# Fitting a nanobody to RNase H

How can a binder cover exposed aromatic and aliphatic side chains while also satisfying the polar groups scattered among them? That is the problem posed by a patch of strands and loops on RNase H from Lactobacillales, and the binder here is a nanobody.

Target sequence: MIRLYVDASTKGNPGPCGVGIVILKDQEQLQISQPLVHNYTNHEAEFIALITGLNILLEHHWENEWVSIHSDSKIVVQSIEKQYTKKPEFQKLLKGALQQLQKFPLHSLTWIPEKQNQGADHLARQALQKRLKE

Starting nanobody: QVQLVESGGGLVQAGGSLRLSCAASGYTSSINSMGWYRQAPGKERELVAGIMLSSGNTYYADSVKGRFTISRDNAKNTVYLQMNSLKPEDTAVYYCAAYVKSPNPVLYWGQGTQVTVSS

A model of the two together, with the target as the first chain:
């Protein structure tokens, strides 16, 4: 079983962003702190964090695992569960996330409180600070 | 809590068939998905097949694709693995597993059933 934790950090809405990702597989842990090139809203950045996490799992060829995915974004979790969003700005990102999720036949997506996502949150804030220094 | 009991293992000649069963009991309404792992001597446990209970989506390892079929009897909280065209390489202990979705996700395991495929 793989556990994936994703988070994003933004300055402004929209503004500069970073994403943070924690992957737990067996006794191994991967930590990713990735600045984003473009500016996004906070909700857009949370979708991008999820897509980024899923792409990293695909790069490792881990789609053949039971994958437990965790986000503290209610909008991301609810939009994916419903496979729908009213907001045009999220529709492309939602479609992209759903397309990637189809490659993981055994997965679940769970909302968690921010206090349970501190590892990914720290990496996202670290990524944002890197972006702000450029 | 969830308990899993496997049955249907045994000795079979290469090219033969077996059907494994896994009966779930306890808080079965909390189960998100069920599947089968196997472990051959000296090897790591590998995921063989799984089924998402809400969607019916299935997964098969490449080594068993086209030969094994996972199915579910919703009324009995039971999952089956139909194993056709068995090979000596399929020899392993087969474990049923149930995944419970939560902020702290849990895999429940059965005790395992031996499958031996003779040449």

All structures and binding outcomes here come from computation, not from measurement. Residues are numbered sequentially along each chain, not by an antibody scheme, and both chains have a P105. Each trial mutates the parent, the best design so far, and is compared with it.

## CDR2 and the middle of CDR3

Binder G50, in CDR2, only grazes target L106. What does G50S do?

Prediction: The mutant is expected to be a much weaker binder, and it has no reliable docked position. There may be no room here for even a small side chain.

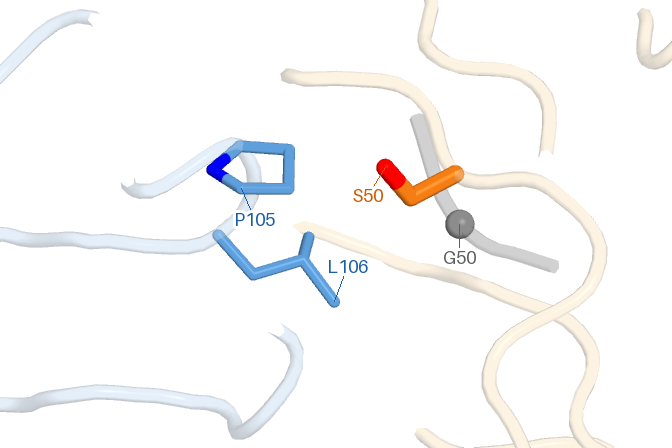
G50S beside target P105 and L106, with the old side chain gray, the new one orange and target residues blue. Here and below, any dashes link polar atoms that lie close in one sampled model; the description keeps to bonds found in a majority of the models.

What if G50N puts an amide at that same spot by target L106?

Prediction: Predicted binding is far weaker, again with no dependable pose. Both replacements suggest that the position needs glycine's small size or backbone freedom.

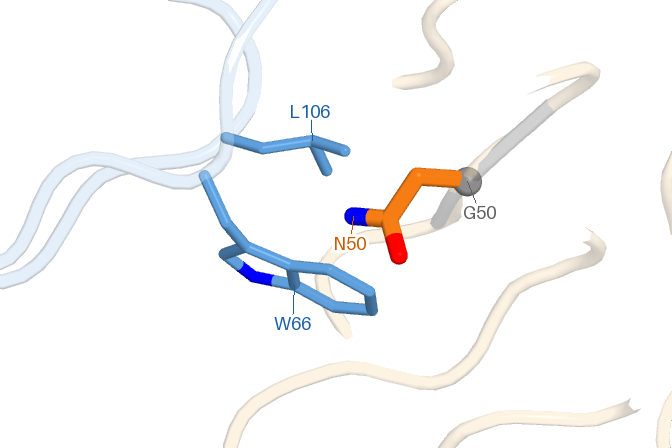
G50N, overlaid on the parent's pose, with target W66 and L106.

Binder S102, in CDR3, brushes target H70 and T110. How does S102G fare?

Prediction: Predicted binding is stronger, and this design becomes the parent. G102 makes only faint contact with target S68, H70 and T110, so the benefit may come from letting the loop bend more easily.

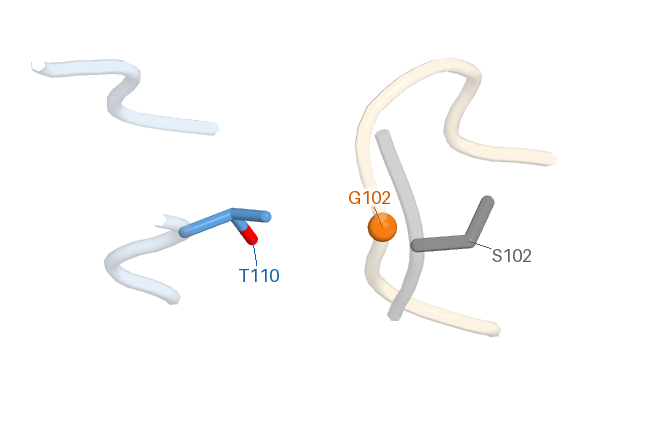
S102G with target T110.

Binder M52, in CDR2, rests against target L106. What follows from M52Y?

Prediction: A much weaker binder is expected. Y52 keeps the L106 contact and hydrogen-bonds to the backbone of target P105 and H107, while binder Y59 trades packing against target N64 for a hydrogen bond. These contacts do not explain the loss.

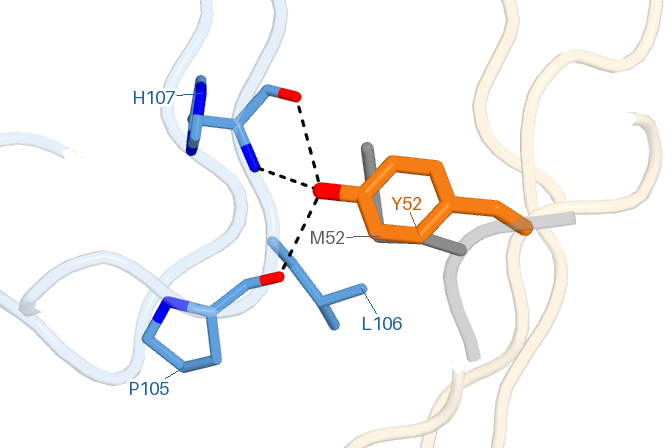
M52Y with target P105, L106 and H107.

What about M52W with G102W, replacing the methionine against target L106 and the glycine near target S68, H70 and T110?

Prediction: Predicted binding is far weaker. No convincing complex forms, perhaps because one or both bulky indoles cannot be accommodated.

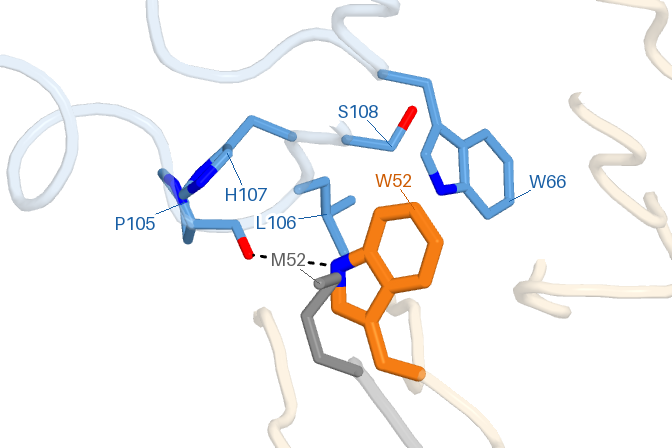
M52W with target W66, P105, L106, H107 and S108.

How does G102R alone affect that light contact with target S68, H70 and T110?

Prediction: This variant is expected to bind much more weakly. R102 finds no lasting partner, and binder P103 loses contact with target I112. A side chain here plausibly disturbs a loop shape that glycine allows.

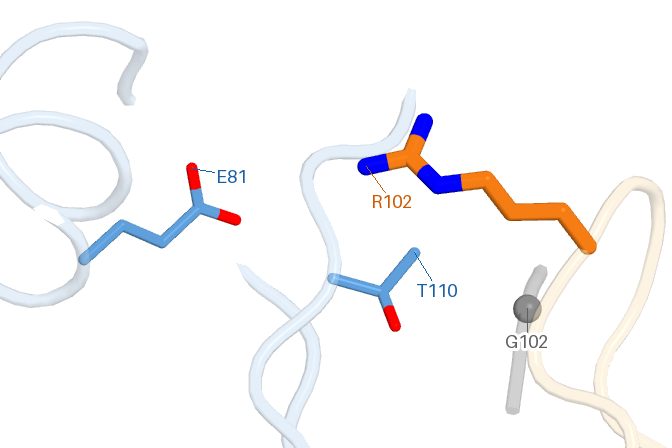
G102R with target E81 and T110.

## The CDRs along the target's strands and loops

Binder N32, in CDR1, skims target H107 and S108, and K101, in CDR3, lies against S108. What do N32Q and K101P do together?

Prediction: The pair gives stronger predicted binding, and both mutations join the parent. The longer Q32 reaches the backbone of target H107 with a hydrogen bond, while P101 only grazes S108. The new bond or a stiffer loop could be responsible, and this trial cannot separate them.

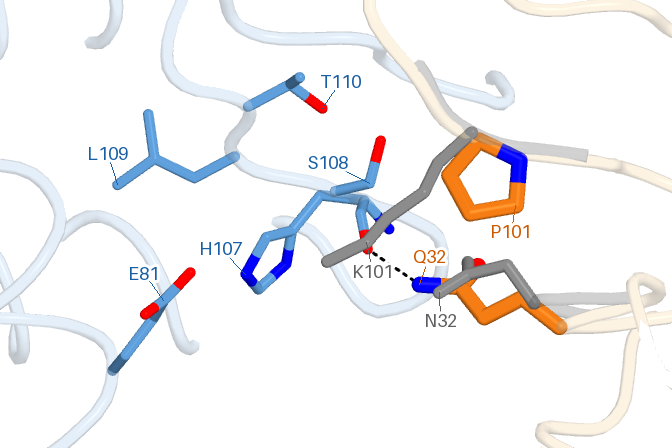
K101P and N32Q with target E81, H107, S108, L109 and T110.

Binder Y59, in CDR2, covers target N64, P105 and L106, and P103, in CDR3, sits on target T110 and I112. What comes of Y59S with P103A?

Prediction: Predicted binding is weaker. S59 still meets target P105 and L106 and bonds to the N64 backbone, but A103 makes only glancing contacts. The Q32 hydrogen bond disappears, and binder E44 comes near the like-charged target D26. Any of these changes may outweigh a new bond from binder Y37 to the target M1 backbone.

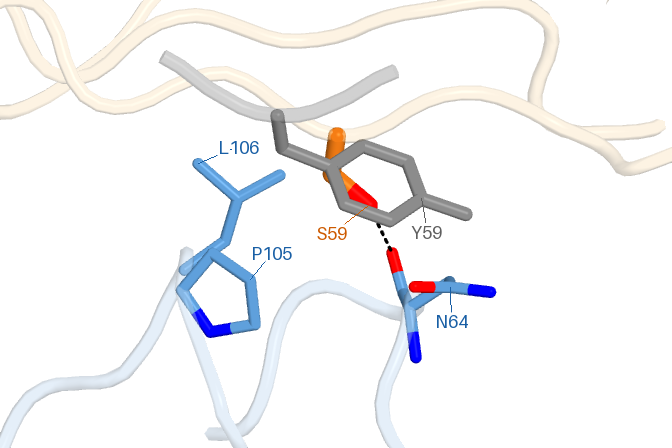
Y59S with target N64, P105 and L106.

Binder I51, in CDR2, hardly reaches target L106, and G102 lies lightly by target S68, H70 and T110. What happens with I51E and G102D?

Prediction: The design is expected to be a far weaker binder. E51 stays marginal, D102 has no stable partner, binder P103 leaves target T110 and I112, and the Q32 bond is lost. The pattern resembles G102R, though a charge at the usually inward-facing position 51 could also be costly.

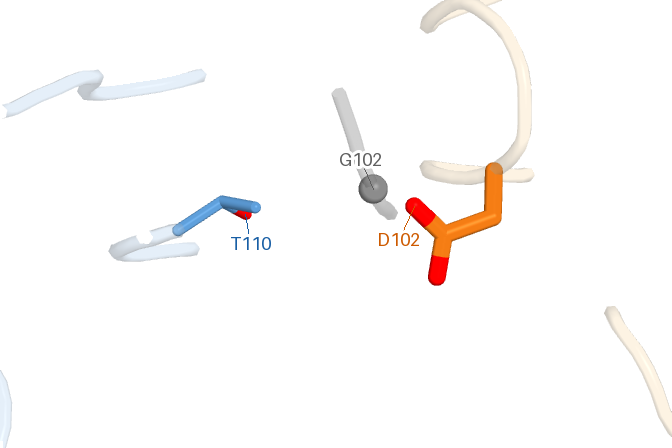
G102D with target T110.

In CDR3, binder P101 grazes target S108 and L107 leans on target W66. How do P101V and L107T fare?

Prediction: Much weaker binding is predicted, with no settled pose. Losing proline's constraint, putting a smaller polar residue beside the tryptophan, or both could be the cause.

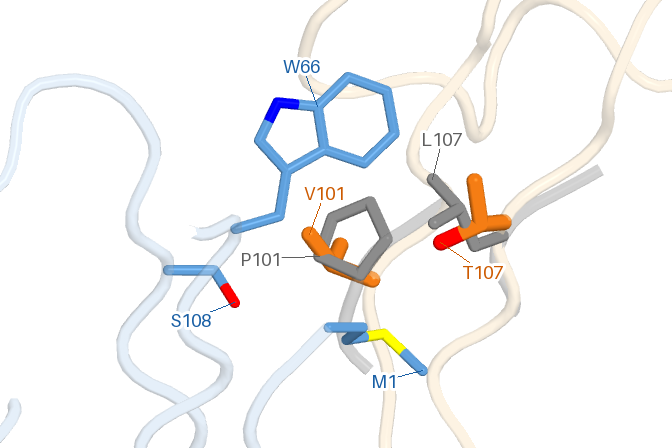
L107T and P101V with target M1, W66 and S108.

Binder M34, in CDR1, just reaches target W66, while Y59 covers target N64, P105 and L106. What is the effect of M34I with Y59H?

Prediction: Predicted binding is much weaker. I34 remains peripheral, and H59 bonds to N64 and keeps target P105 but leaves L106. Binder L47 shifts from target E65 and W66 to L106, and the Q32 bond goes. Poorer coverage of W66 may contribute.

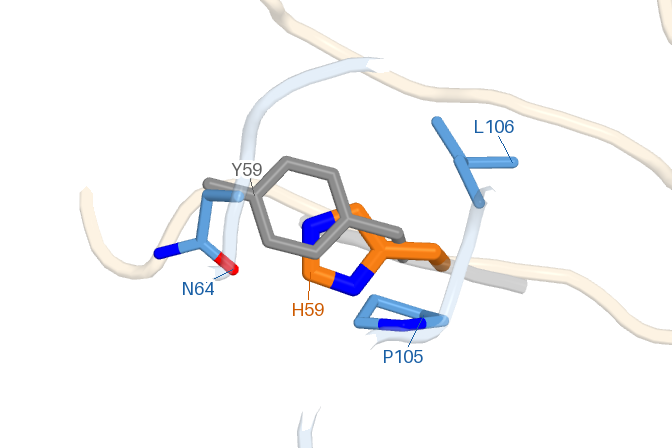
Y59H with target N64, P105 and L106.

What if Y59L replaces that same tyrosine while L107R replaces the leucine on target W66?

Prediction: A far weaker binder is expected, and its placement is uncertain. Either a charge in a hydrophobic contact or the missing aromatic ring might account for this.

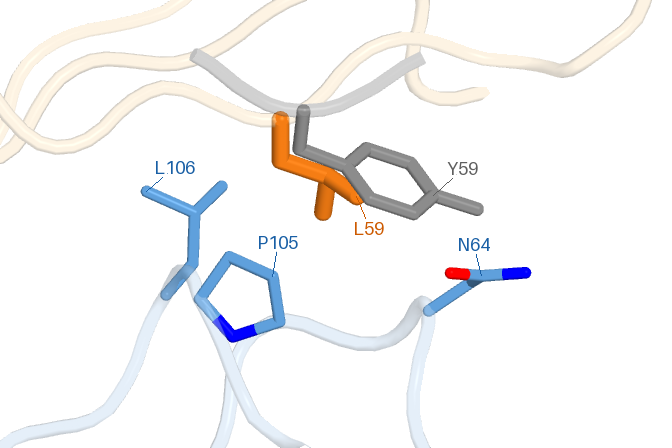
Y59L with target N64, P105 and L106.

Binder P101 has only a light contact with target S108. What does P101S do by itself?

Prediction: Predicted binding is weaker. S101 touches S108 just as lightly, but binder Q32 loses its bond to target H107. Proline therefore seems to matter through loop shape more than direct contact.

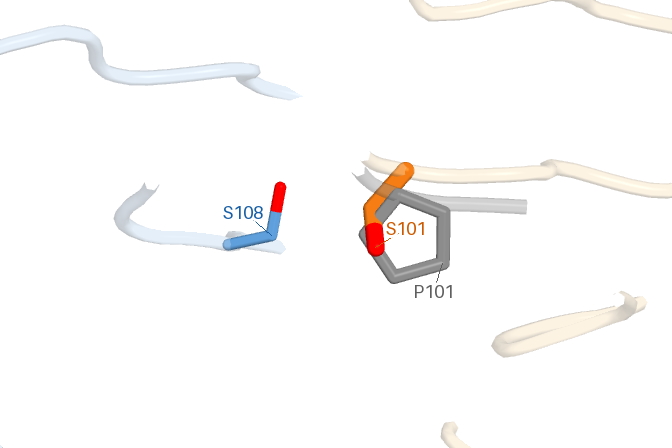
P101S with target S108.

## Around target W66 and L106

Binder Y99, in CDR3, lies against target M1, W66 and S108 and hydrogen-bonds to S68 and S108. What does Y99D bring?

Prediction: The mutant is expected to be a much weaker binder, with no trustworthy pose. A short, charged side chain probably cannot replace a ring against methionine and tryptophan.

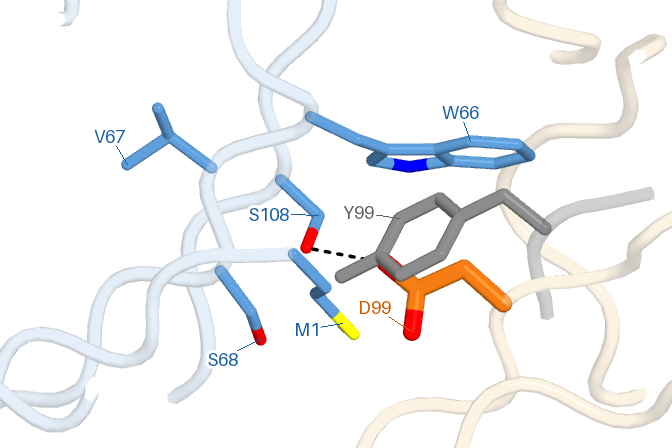
Y99D with target M1, W66, V67, S68 and S108.

Binder S33, in CDR1, hydrogen-bonds to target W66, and M52 rests on target L106. How do S33D and M52F compare with the parent?

Prediction: Predicted binding is far weaker. D33 keeps the bond and presses against W66, but F52 leaves L106 and only skims target P105. Binder L47 again shifts from target E65 and W66 to L106. Burying an acid or losing the contact at 52 could each be to blame.

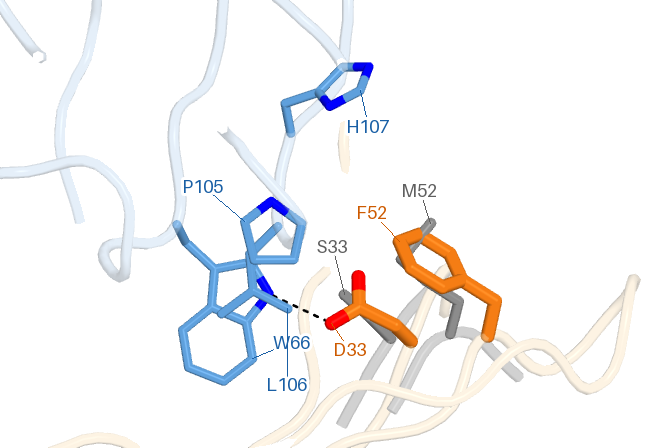
S33D and M52F with target W66, P105, L106 and H107.

What happens when M52Y, at the target L106 contact, accompanies Y99F, at the tyrosine that meets target M1 and W66 and bonds to S68 and S108?

Prediction: This design is expected to be a stronger binder, and both mutations are kept. Y52 contacts L106 and bonds to the backbone of target P105 and H107. F99 gives up the hydrogen bonds but fits against M1, W66, S68 and S108. Binder Y37 gains a bond to target E65, and L47 adds target N64 and L106. M52Y made the same backbone bonds when it fared badly alone, so its effect may depend on F99 or on the intervening N32Q and K101P. Y99F is never tested alone.

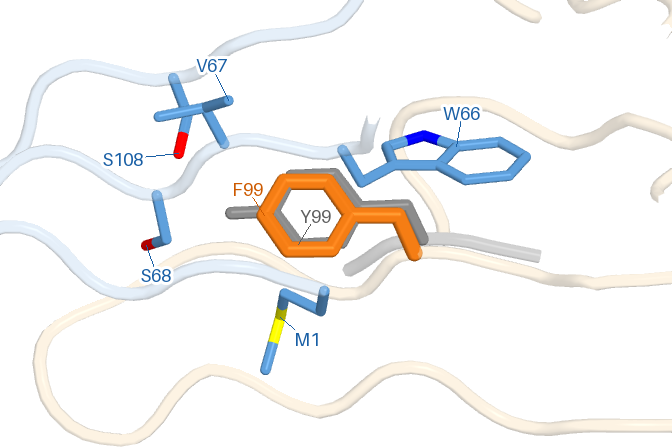
Y99F with target M1, W66, V67, S68 and S108.

## The whole interface

The best design carries N32Q, M52Y, Y99F, K101P and S102G. Its predicted binding is much stronger than that of the starting nanobody, and its interface is modelled with confidence.

Final nanobody: QVQLVESGGGLVQAGGSLRLSCAASGYTSSIQSMGWYRQAPGKERELVAGIYLSSGNTYYADSVKGRFTISRDNAKNTVYLQMNSLKPEDTAVYYCAAFVPGPNPVLYWGQGTQVTVSS

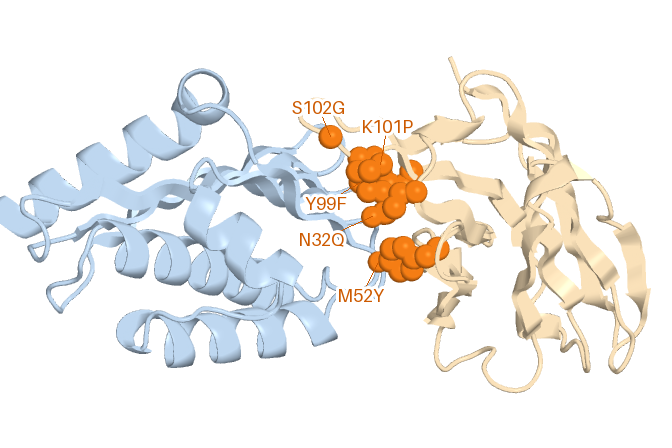
The final complex, with the target pale blue, the binder pale orange and side chains that differ from the start as orange spheres.

What does this target want from a binder?

The predictions favor a largely hydrophobic cover for target W66, built from framework Y37 and L47 and CDR3 A97, F99 and L107, with binder S33 supplying a hydrogen bond. Position 99 suits an aromatic ring, whose hydroxyl is dispensable in the final setting.

Around this core, binder Q32 and Y52 bond to the target backbone, although tyrosine at 52 is favored only in combination. Binder Y59 bonds to target N64, and framework R45 forms a salt bridge with target D26. In CDR3, P101 and G102 appear to shape a loop that lays binder P103 and P105 on the target's strand region.

The predictions disfavor side chains at binder positions 50 and 102, serine at 101 and aspartate at 99. Replacing Y59 or putting polar residues at 107 also looks unfavorable, though that evidence comes only from paired mutations.